# Fitting a minibinder to ParE, side chain by side chain

A proline sits where a strand gives way to a helix in ParE, a plasmid stabilization system protein from Propionibacteriaceae. Around it, leucines mix with acidic residues to form the site for an 89-residue minibinder. All structures and binding changes here come from prediction, not measurement.

The target: MSRPLHYSPEALAQLDELEIYLVERAGPRIADAYLDRLLAYCDRLAEDPIVGHHRDDLLPGLMTRVFEKSRVVCFLQTSSGVHVIAIYGSGQDWEHHLRDSAP

The starting binder: MEEELSPYTLVFRLPPSSLEDAKERVIELLKAKKPNAEVTATRVDDNTIRIEVVYPYRKGRRLHAHYELFRDEDGRPYAIFRSATIRPD

This is the structural model for those sequences.
Amino acid sequence: MSRPLHYSPEALAQLDELEIYLVERAGPRIADAYLDRLLAYCDRLAEDPIVGHHRDDLLPGLMTRVFEKSRVVCFLQTSSGVHVIAIYGSGQDWEHHLRDSAP
Amino acid sequence: MEEELSPYTLVFRLPPSSLEDAKERVIELLKAKKPNAEVTATRVDDNTIRIEVVYPYRKGRRLHAHYELFRDEDGRPYAIFRSATIRPD
């Protein structure tokens, strides 16, 4: 079963920043291809079965998946669907970022 | 006033005088940022206006974003980001 897939404002901003970064580093053709694949990957997060690494230690209900060894997609499942809350570079210190945000 | 935090969150620098004023400002801002955006505003009740924006996001996709305008305890209008989806054409 597919569920609605939502993006947070933070995740949308991160996608915009990623596009700018990739265009600058690799050009618009490579950036477009990468982002098309990333968005398709995110669409599949909402397809049953919902699969990811559970990281309740970082945020209650958090799941993560790694896209092409390059991006960590952070998402939650709720009654309203699947919510992509952040997309980090896999080499970043993203776990500390999330822990610093958590009480 | 314009947008103060990020392209997807909306904060009023100068308080709107009414929900209708807030609506007009948000529509202007969204159209300025995304000239090809389709913006629909619907009055839900005396205290709530729903705003939906749809625009081309990437080749073959459209972004659908949903905001609501409310009044706070002091009657001041404010905007809440509710959701966004990125859908194939």

Each step mutates the best design so far, called the reference, and is compared with it.

## Step 1: Y57M and S83M

Binder Y57 grazes target L15, D16 and L39, while binder S83 brushes target H6. What are Y57M and S83M likely to do to binding?

They are predicted to diminish it sharply. M57 finds no steady partner, and M83 still only brushes H6. Such faint contacts do little to explain so large a drop.

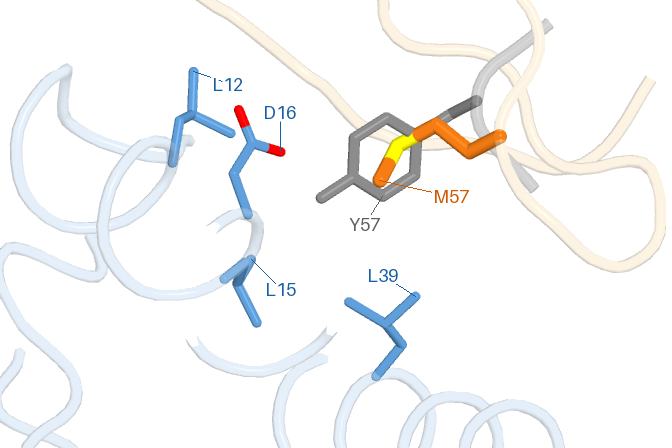
Y57M near target L12, L15, D16 and L39, with the old side chain gray, the new one orange and target residues blue. Throughout, dashed lines are the polar contacts of just the one model drawn; the discussion ignores those that don't recur across predictions.

## Step 2: Y8F and A84L

Binder Y8 lies against target P9, L12, A13 and D16, hydrogen bonding to D16. Binder A84 pairs backbones with target Y7. What would you expect from Y8F with A84L?

Expect weaker binding. L84 keeps the pairing and adds contact with Y7 and L12, but F8 disengages and binder F81 loses S8 and L12. The missing hydroxyl and crowding by leucine are both plausible causes.

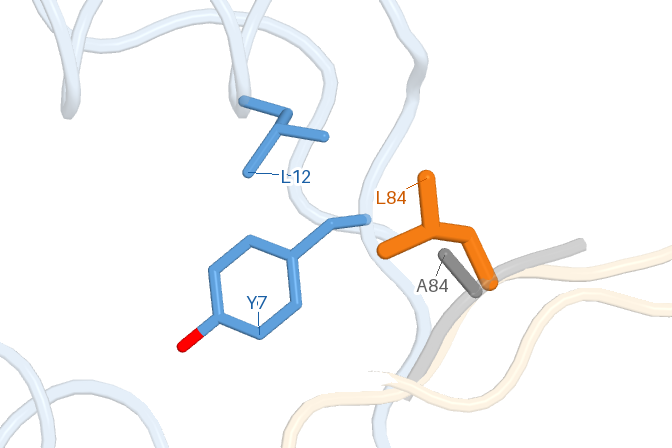
A84L beside target Y7 and L12.

## Step 3: L63M and I86Y

Binder L63 touches target L12, and binder I86 touches target Y7 and L12. Would L63M and I86Y make binding stronger?

No, it is predicted to weaken greatly, and the complex cannot be modelled with confidence. Tyrosine may be too bulky for this hydrophobic patch, though methionine could share the blame.

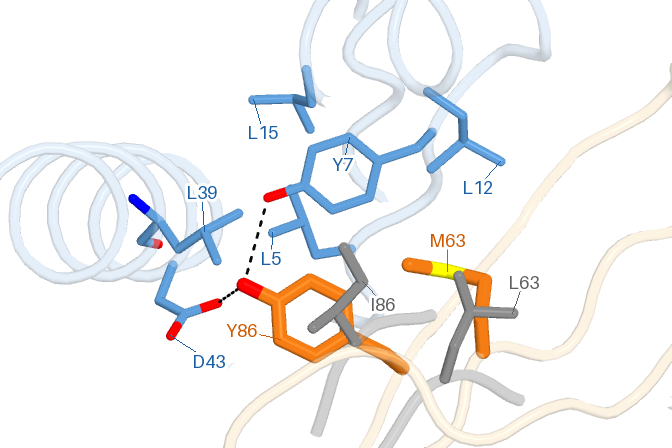
L63M and I86Y around target Y7, L12, L15 and L39.

## Step 4: A84I and T85I

Binder A84 makes its backbone bond to target Y7, and binder T85 skims target L5 and H6. Would the A84I, T85I variant be preferred?

No, the reference is predicted to bind better. I84 reaches Y7, P9 and L12, and I85 settles against H6. Binder F81 again loses L12, suggesting that bulk at 84 competes with it.

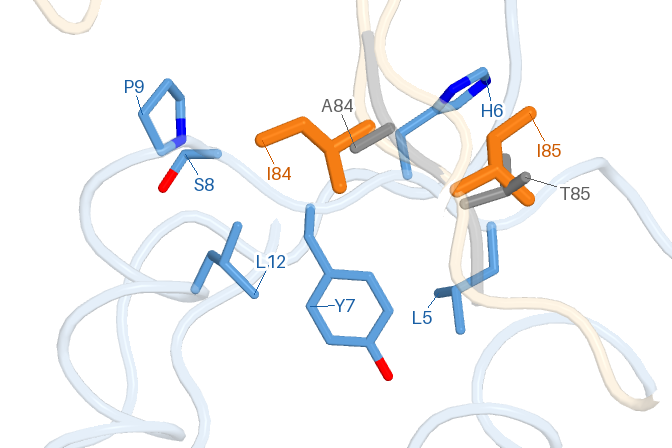
A84I and T85I along target L5, H6, Y7, P9 and L12.

## Step 5: L29E and K59S

Neither binder L29, in a helix, nor binder K59, in a loop, steadily touches the target. Are L29E and K59S a gain, a loss or neutral?

A predicted gain, and both carry forward. S59 hydrogen bonds to target D36, while E29 makes no lasting contact. Binder S6 engages target P9 and binder I86 reaches L39, although binder R58 loses its salt bridge to D36. A short polar side chain may let the loop sit closer, but neither mutation is tested alone.

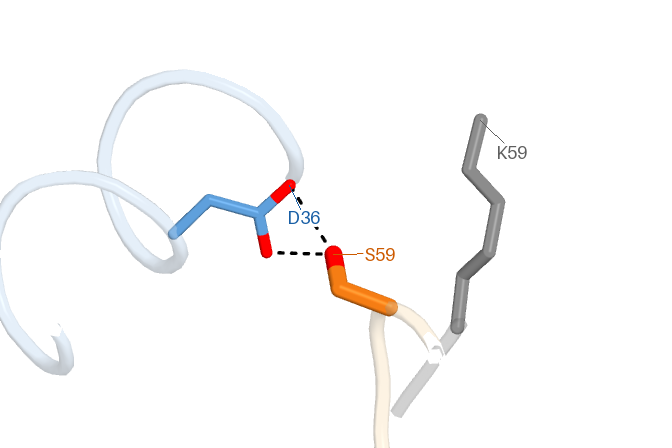
K59S beside target D36.

## Step 6: E2S and Y57M

Binder E2 has no steady partner, and binder Y57 now rests on target L39. Are E2S and Y57M likely to gain or lose affinity?

Likely neither, so the reference stays. S2 remains free and M57 only grazes L39. Binder R58 and R61 pick up target V23 and D36 respectively, perhaps offsetting losses such as the bond from binder S59 to D36.

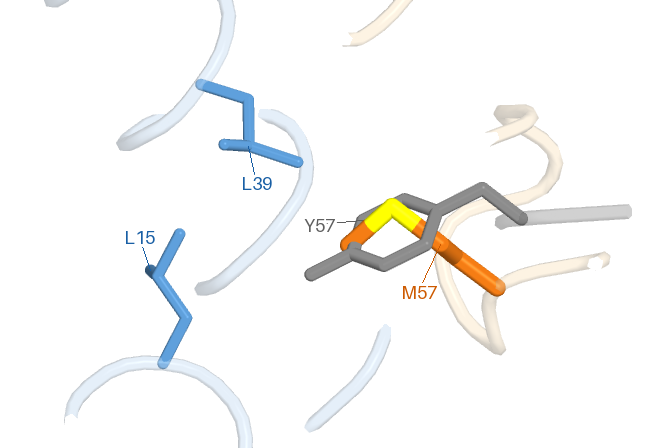
Y57M near target L15 and L39.

## Step 7: R61K and F81Y

Binder R61 leans on target L39 and forms a salt bridge with D43. Binder F81 covers target P9 and L12. What are R61K and F81Y likely to do?

Likely diminish binding. K61 keeps L39 but misses D43. Y81 hydrogen bonds to the backbone of target Y7 and touches S8 and P9, but both it and binder I86 leave L12. One new polar bond may be poor payment for that lost packing and salt bridge.

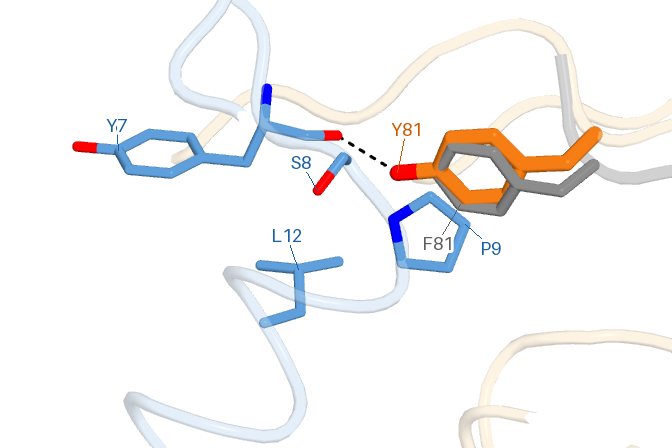
F81Y against target Y7, S8, P9 and L12.

## Step 8: E2S and R58L

Binder E2 is still free. Binder R58 forms salt bridges with target E19 and D32 and lies along L35 and L39. What would you expect from E2S with R58L?

Expect stronger binding, making this the new reference. L58 nestles against target L15, E19 and L35, and binder Y57 now touches L12 and hydrogen bonds to D16. S2 touches nothing, so the likelier explanation is that burying leucine among leucines outweighs salt bridges, which must compete with water.

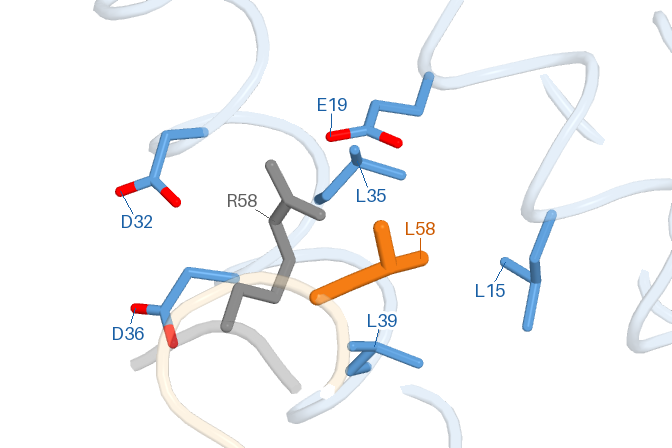
R58L among target L15, E19, D32, L35 and L39.

## Step 9: Y8L and I86M

Binder Y8 still spans target P9, L12, A13 and D16, and binder I86 touches target Y7 and L39. Would Y8L and I86M strengthen binding?

No, the prediction is far weaker binding. M86 keeps both partners, but L8 retains only P9, which binder S6 releases. Leucine lacks tyrosine's reach and hydroxyl, making position 8 the stronger suspect.

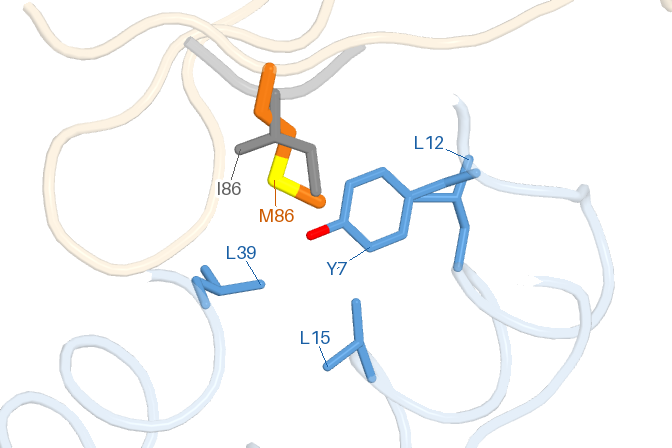
I86M near target Y7, L12, L15 and L39.

## Step 10: Y8H and L58K

Binder Y8 bonds to target D16, and binder L58 sits against target L15, E19 and L35. Would Y8H with L58K be preferred?

No, the reference is predicted to bind far better. K58 forms salt bridges with D16 and E19 but leaves L15, and H8 hardly reaches P9. Both binder hydrogen bonds to D16, from positions 8 and 57, vanish. Charge pairing apparently cannot make up for these losses.

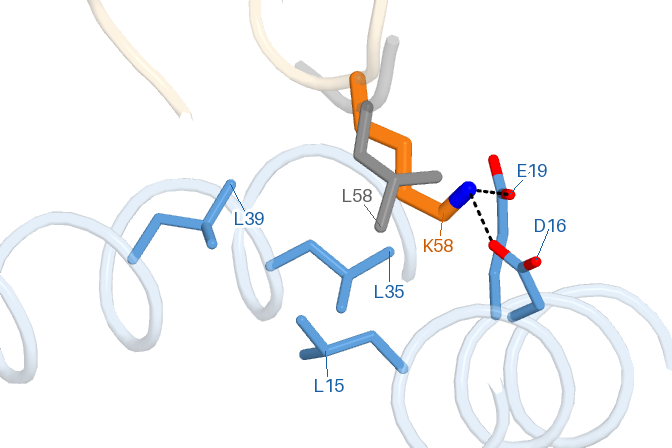
L58K among target L15, D16, E19 and L35.

## Step 11: Y57W and F81E

Binder Y57 touches target L12 and hydrogen bonds to its backbone and to D16. Binder F81 covers target S8, P9 and L12. Are Y57W and F81E a gain, a loss or neutral?

A large predicted loss, with no reliable binding arrangement. Glutamate would put charge on a hydrophobic patch, and tryptophan may not fit where tyrosine does.

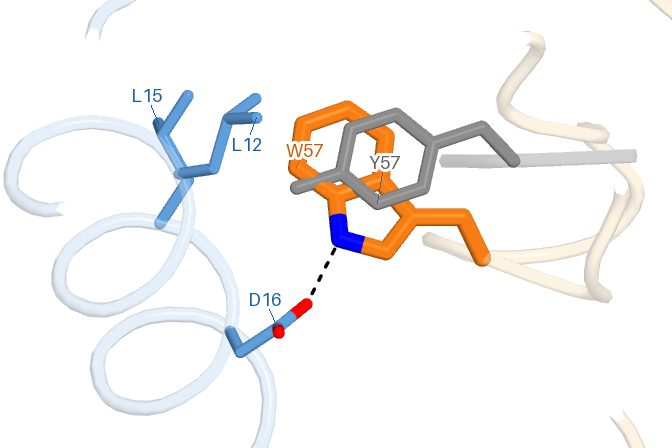
Y57W near target L12, L15 and D16.

## Step 12: Y57Q and I86V

Binder Y57 holds target L12 and D16, and binder I86 spans target Y7 and L39. Are Y57Q and I86V likely to gain or lose affinity?

Likely to lose a great deal, and the binder's placement becomes uncertain. Both side chains shrink, which could leave gaps over the target's leucines.

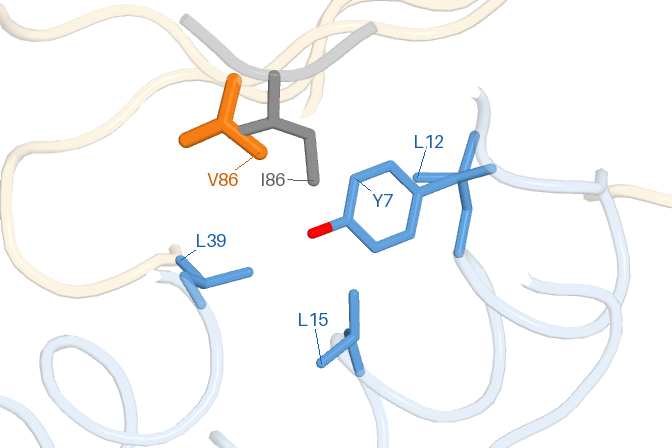
I86V near target Y7, L12, L15 and L39.

## Step 13: Y8W and I86A

Binder Y8 covers the target helix from P9 to D16, while binder I86 meets target Y7 and L39. What are Y8W and I86A likely to do?

Likely diminish binding severely. W8 preserves P9, L12 and the D16 hydrogen bond, but A86 scarcely reaches Y7, and binder L58 loses L35. A hollow at 86 is a plausible cause, though tryptophan may contribute.

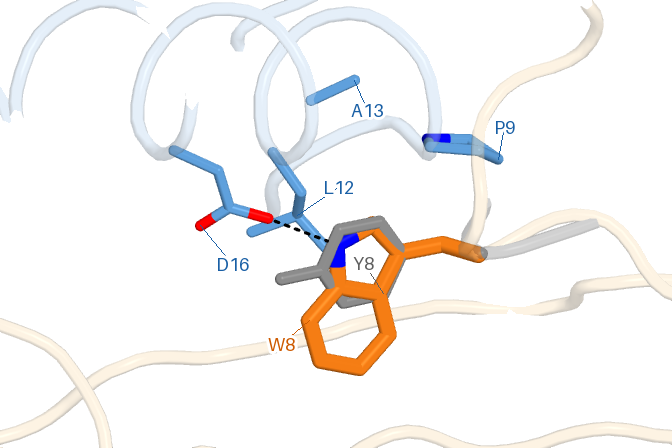
Y8W against target P9, L12, A13 and D16.

## Step 14: F81Y and A84L

Binder F81 rests on target S8, P9 and L12, near the backbone bond from binder A84 to target Y7. What would you expect from F81Y with A84L?

Expect weaker binding. L84 keeps that bond and touches P9 and L12, but Y81 holds only P9 and binder I86 loses L39. The larger residues seem to displace existing packing.

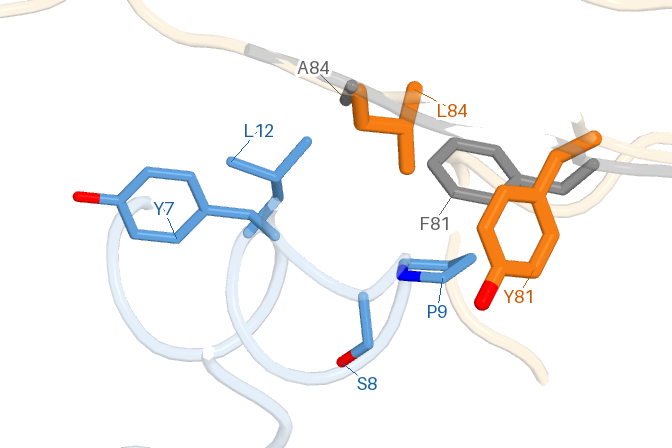
F81Y and A84L around target Y7, S8, P9 and L12.

## Step 15: F70I and P88R

Neither binder F70, on a strand, nor binder P88, near the chain's end, has a steady target contact. Would F70I and P88R strengthen binding?

Yes, it is predicted to strengthen, and both join the reference. R88 forms a salt bridge with target D36, while I70 stays off the interface. Positive charge suits this acidic surface, but an indirect effect from position 70 is also possible.

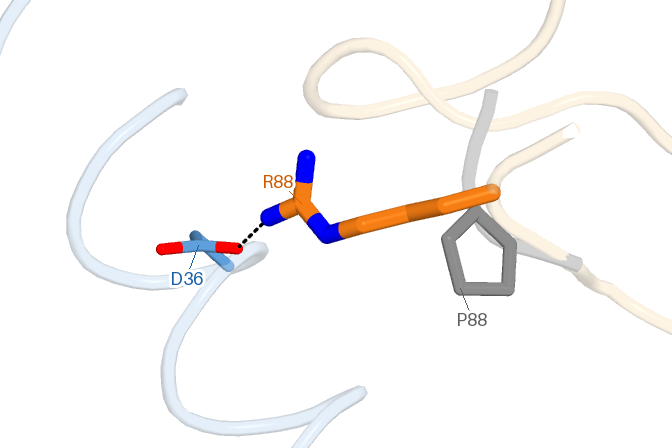
P88R beside target D36.

## Step 16: Y8F and Y57R

Binder Y8 and Y57 both hydrogen bond to target D16, with Y8 also covering P9, L12 and A13. Would Y8F with Y57R be preferred?

No, the reference is predicted to bind much better. F8 keeps the packing but has no hydroxyl to offer. R57 forms salt bridges with D16 and E19, while binder L58 loses L15. These bridges appear to be a poor substitute for the two tyrosines.

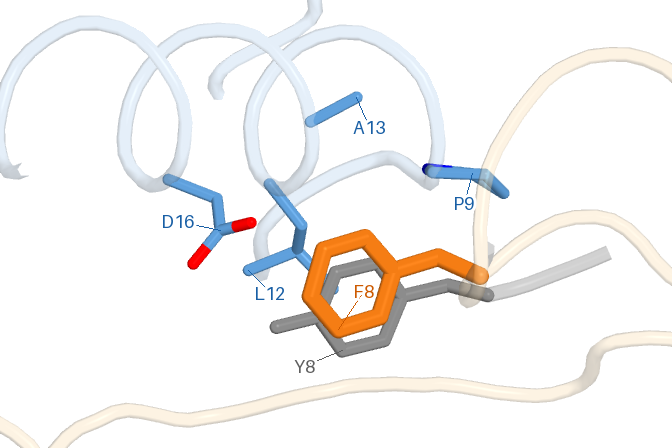
Y8F against target P9, L12, A13 and D16.

## Step 17: T85M and R88N

Binder T85 skims target L5 and H6, and binder R88 pairs with target D36. Are T85M and R88N a gain, a loss or neutral?

Neutral in the prediction, so the reference stays. M85 lies against target P4 and H6, and N88 has no steady partner. Either the new packing offsets the lost salt bridge, or neither matters much.

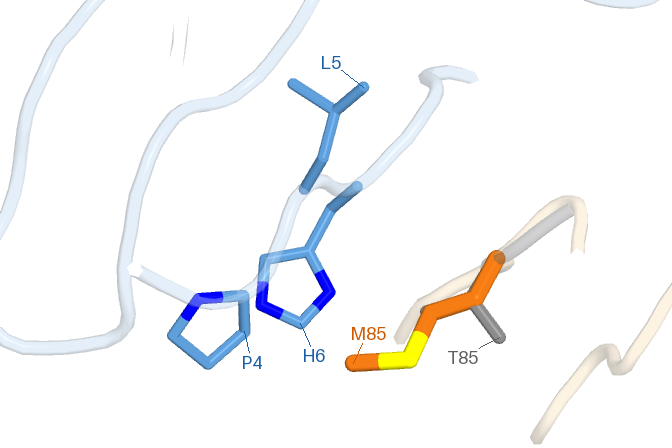
T85M beside target P4, L5 and H6.

## Step 18: L58G and I86K

Binder L58 touches target L15, E19 and L35, and binder I86 touches target Y7, L12 and L39. Are L58G and I86K likely to gain or lose affinity?

Likely to lose heavily, with no dependable model of the complex. Glycine removes one hydrophobic side chain and lysine replaces another with charge, probably undermining the interface's core.

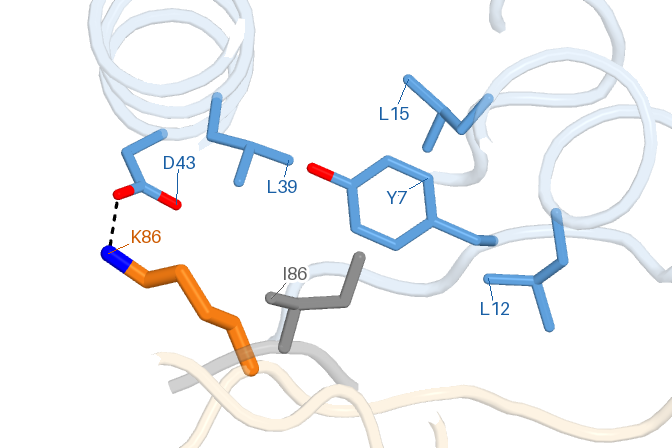
I86K near target Y7, L12, L15, L39 and D43.

## What ParE wants from a binder

The best design comes from step 15 and carries E2S, L29E, R58L, K59S, F70I and P88R. It is predicted to bind far better than the start, with a confidently modelled interface.

Its sequence: MSEELSPYTLVFRLPPSSLEDAKERVIEELKAKKPNAEVTATRVDDNTIRIEVVYPYLSGRRLHAHYELIRDEDGRPYAIFRSATIRRD

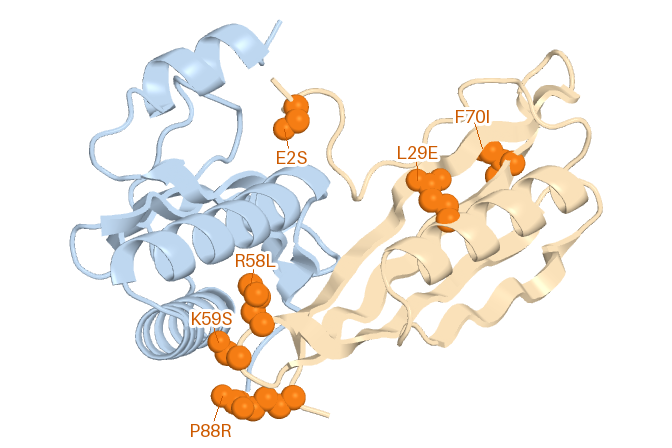
The final complex, with the target pale blue, the binder pale orange and side chains that differ from the start as orange spheres.

Because mutations come in pairs, individual preferences are inferences. The predictions favor a closely fitted hydrophobic core: binder L58 against target L15 and L35, binder I86 against Y7, L12 and L39, and binder L63 and F81 over L12. They also favor a small alanine at binder position 84, pairing backbones with target Y7.

Target D16 appears best served by binder tyrosines at 8 and 57, although methionine at 57 is tolerated in one background. Around target D32 and D36, the predictions favor serine at binder position 59 and arginine at 61, while arginine at 88 looks optional.

They argue against replacing binder Y8, adding bulk at 81 or 84, resizing I86, or putting charge at core positions, however inviting the nearby acids look.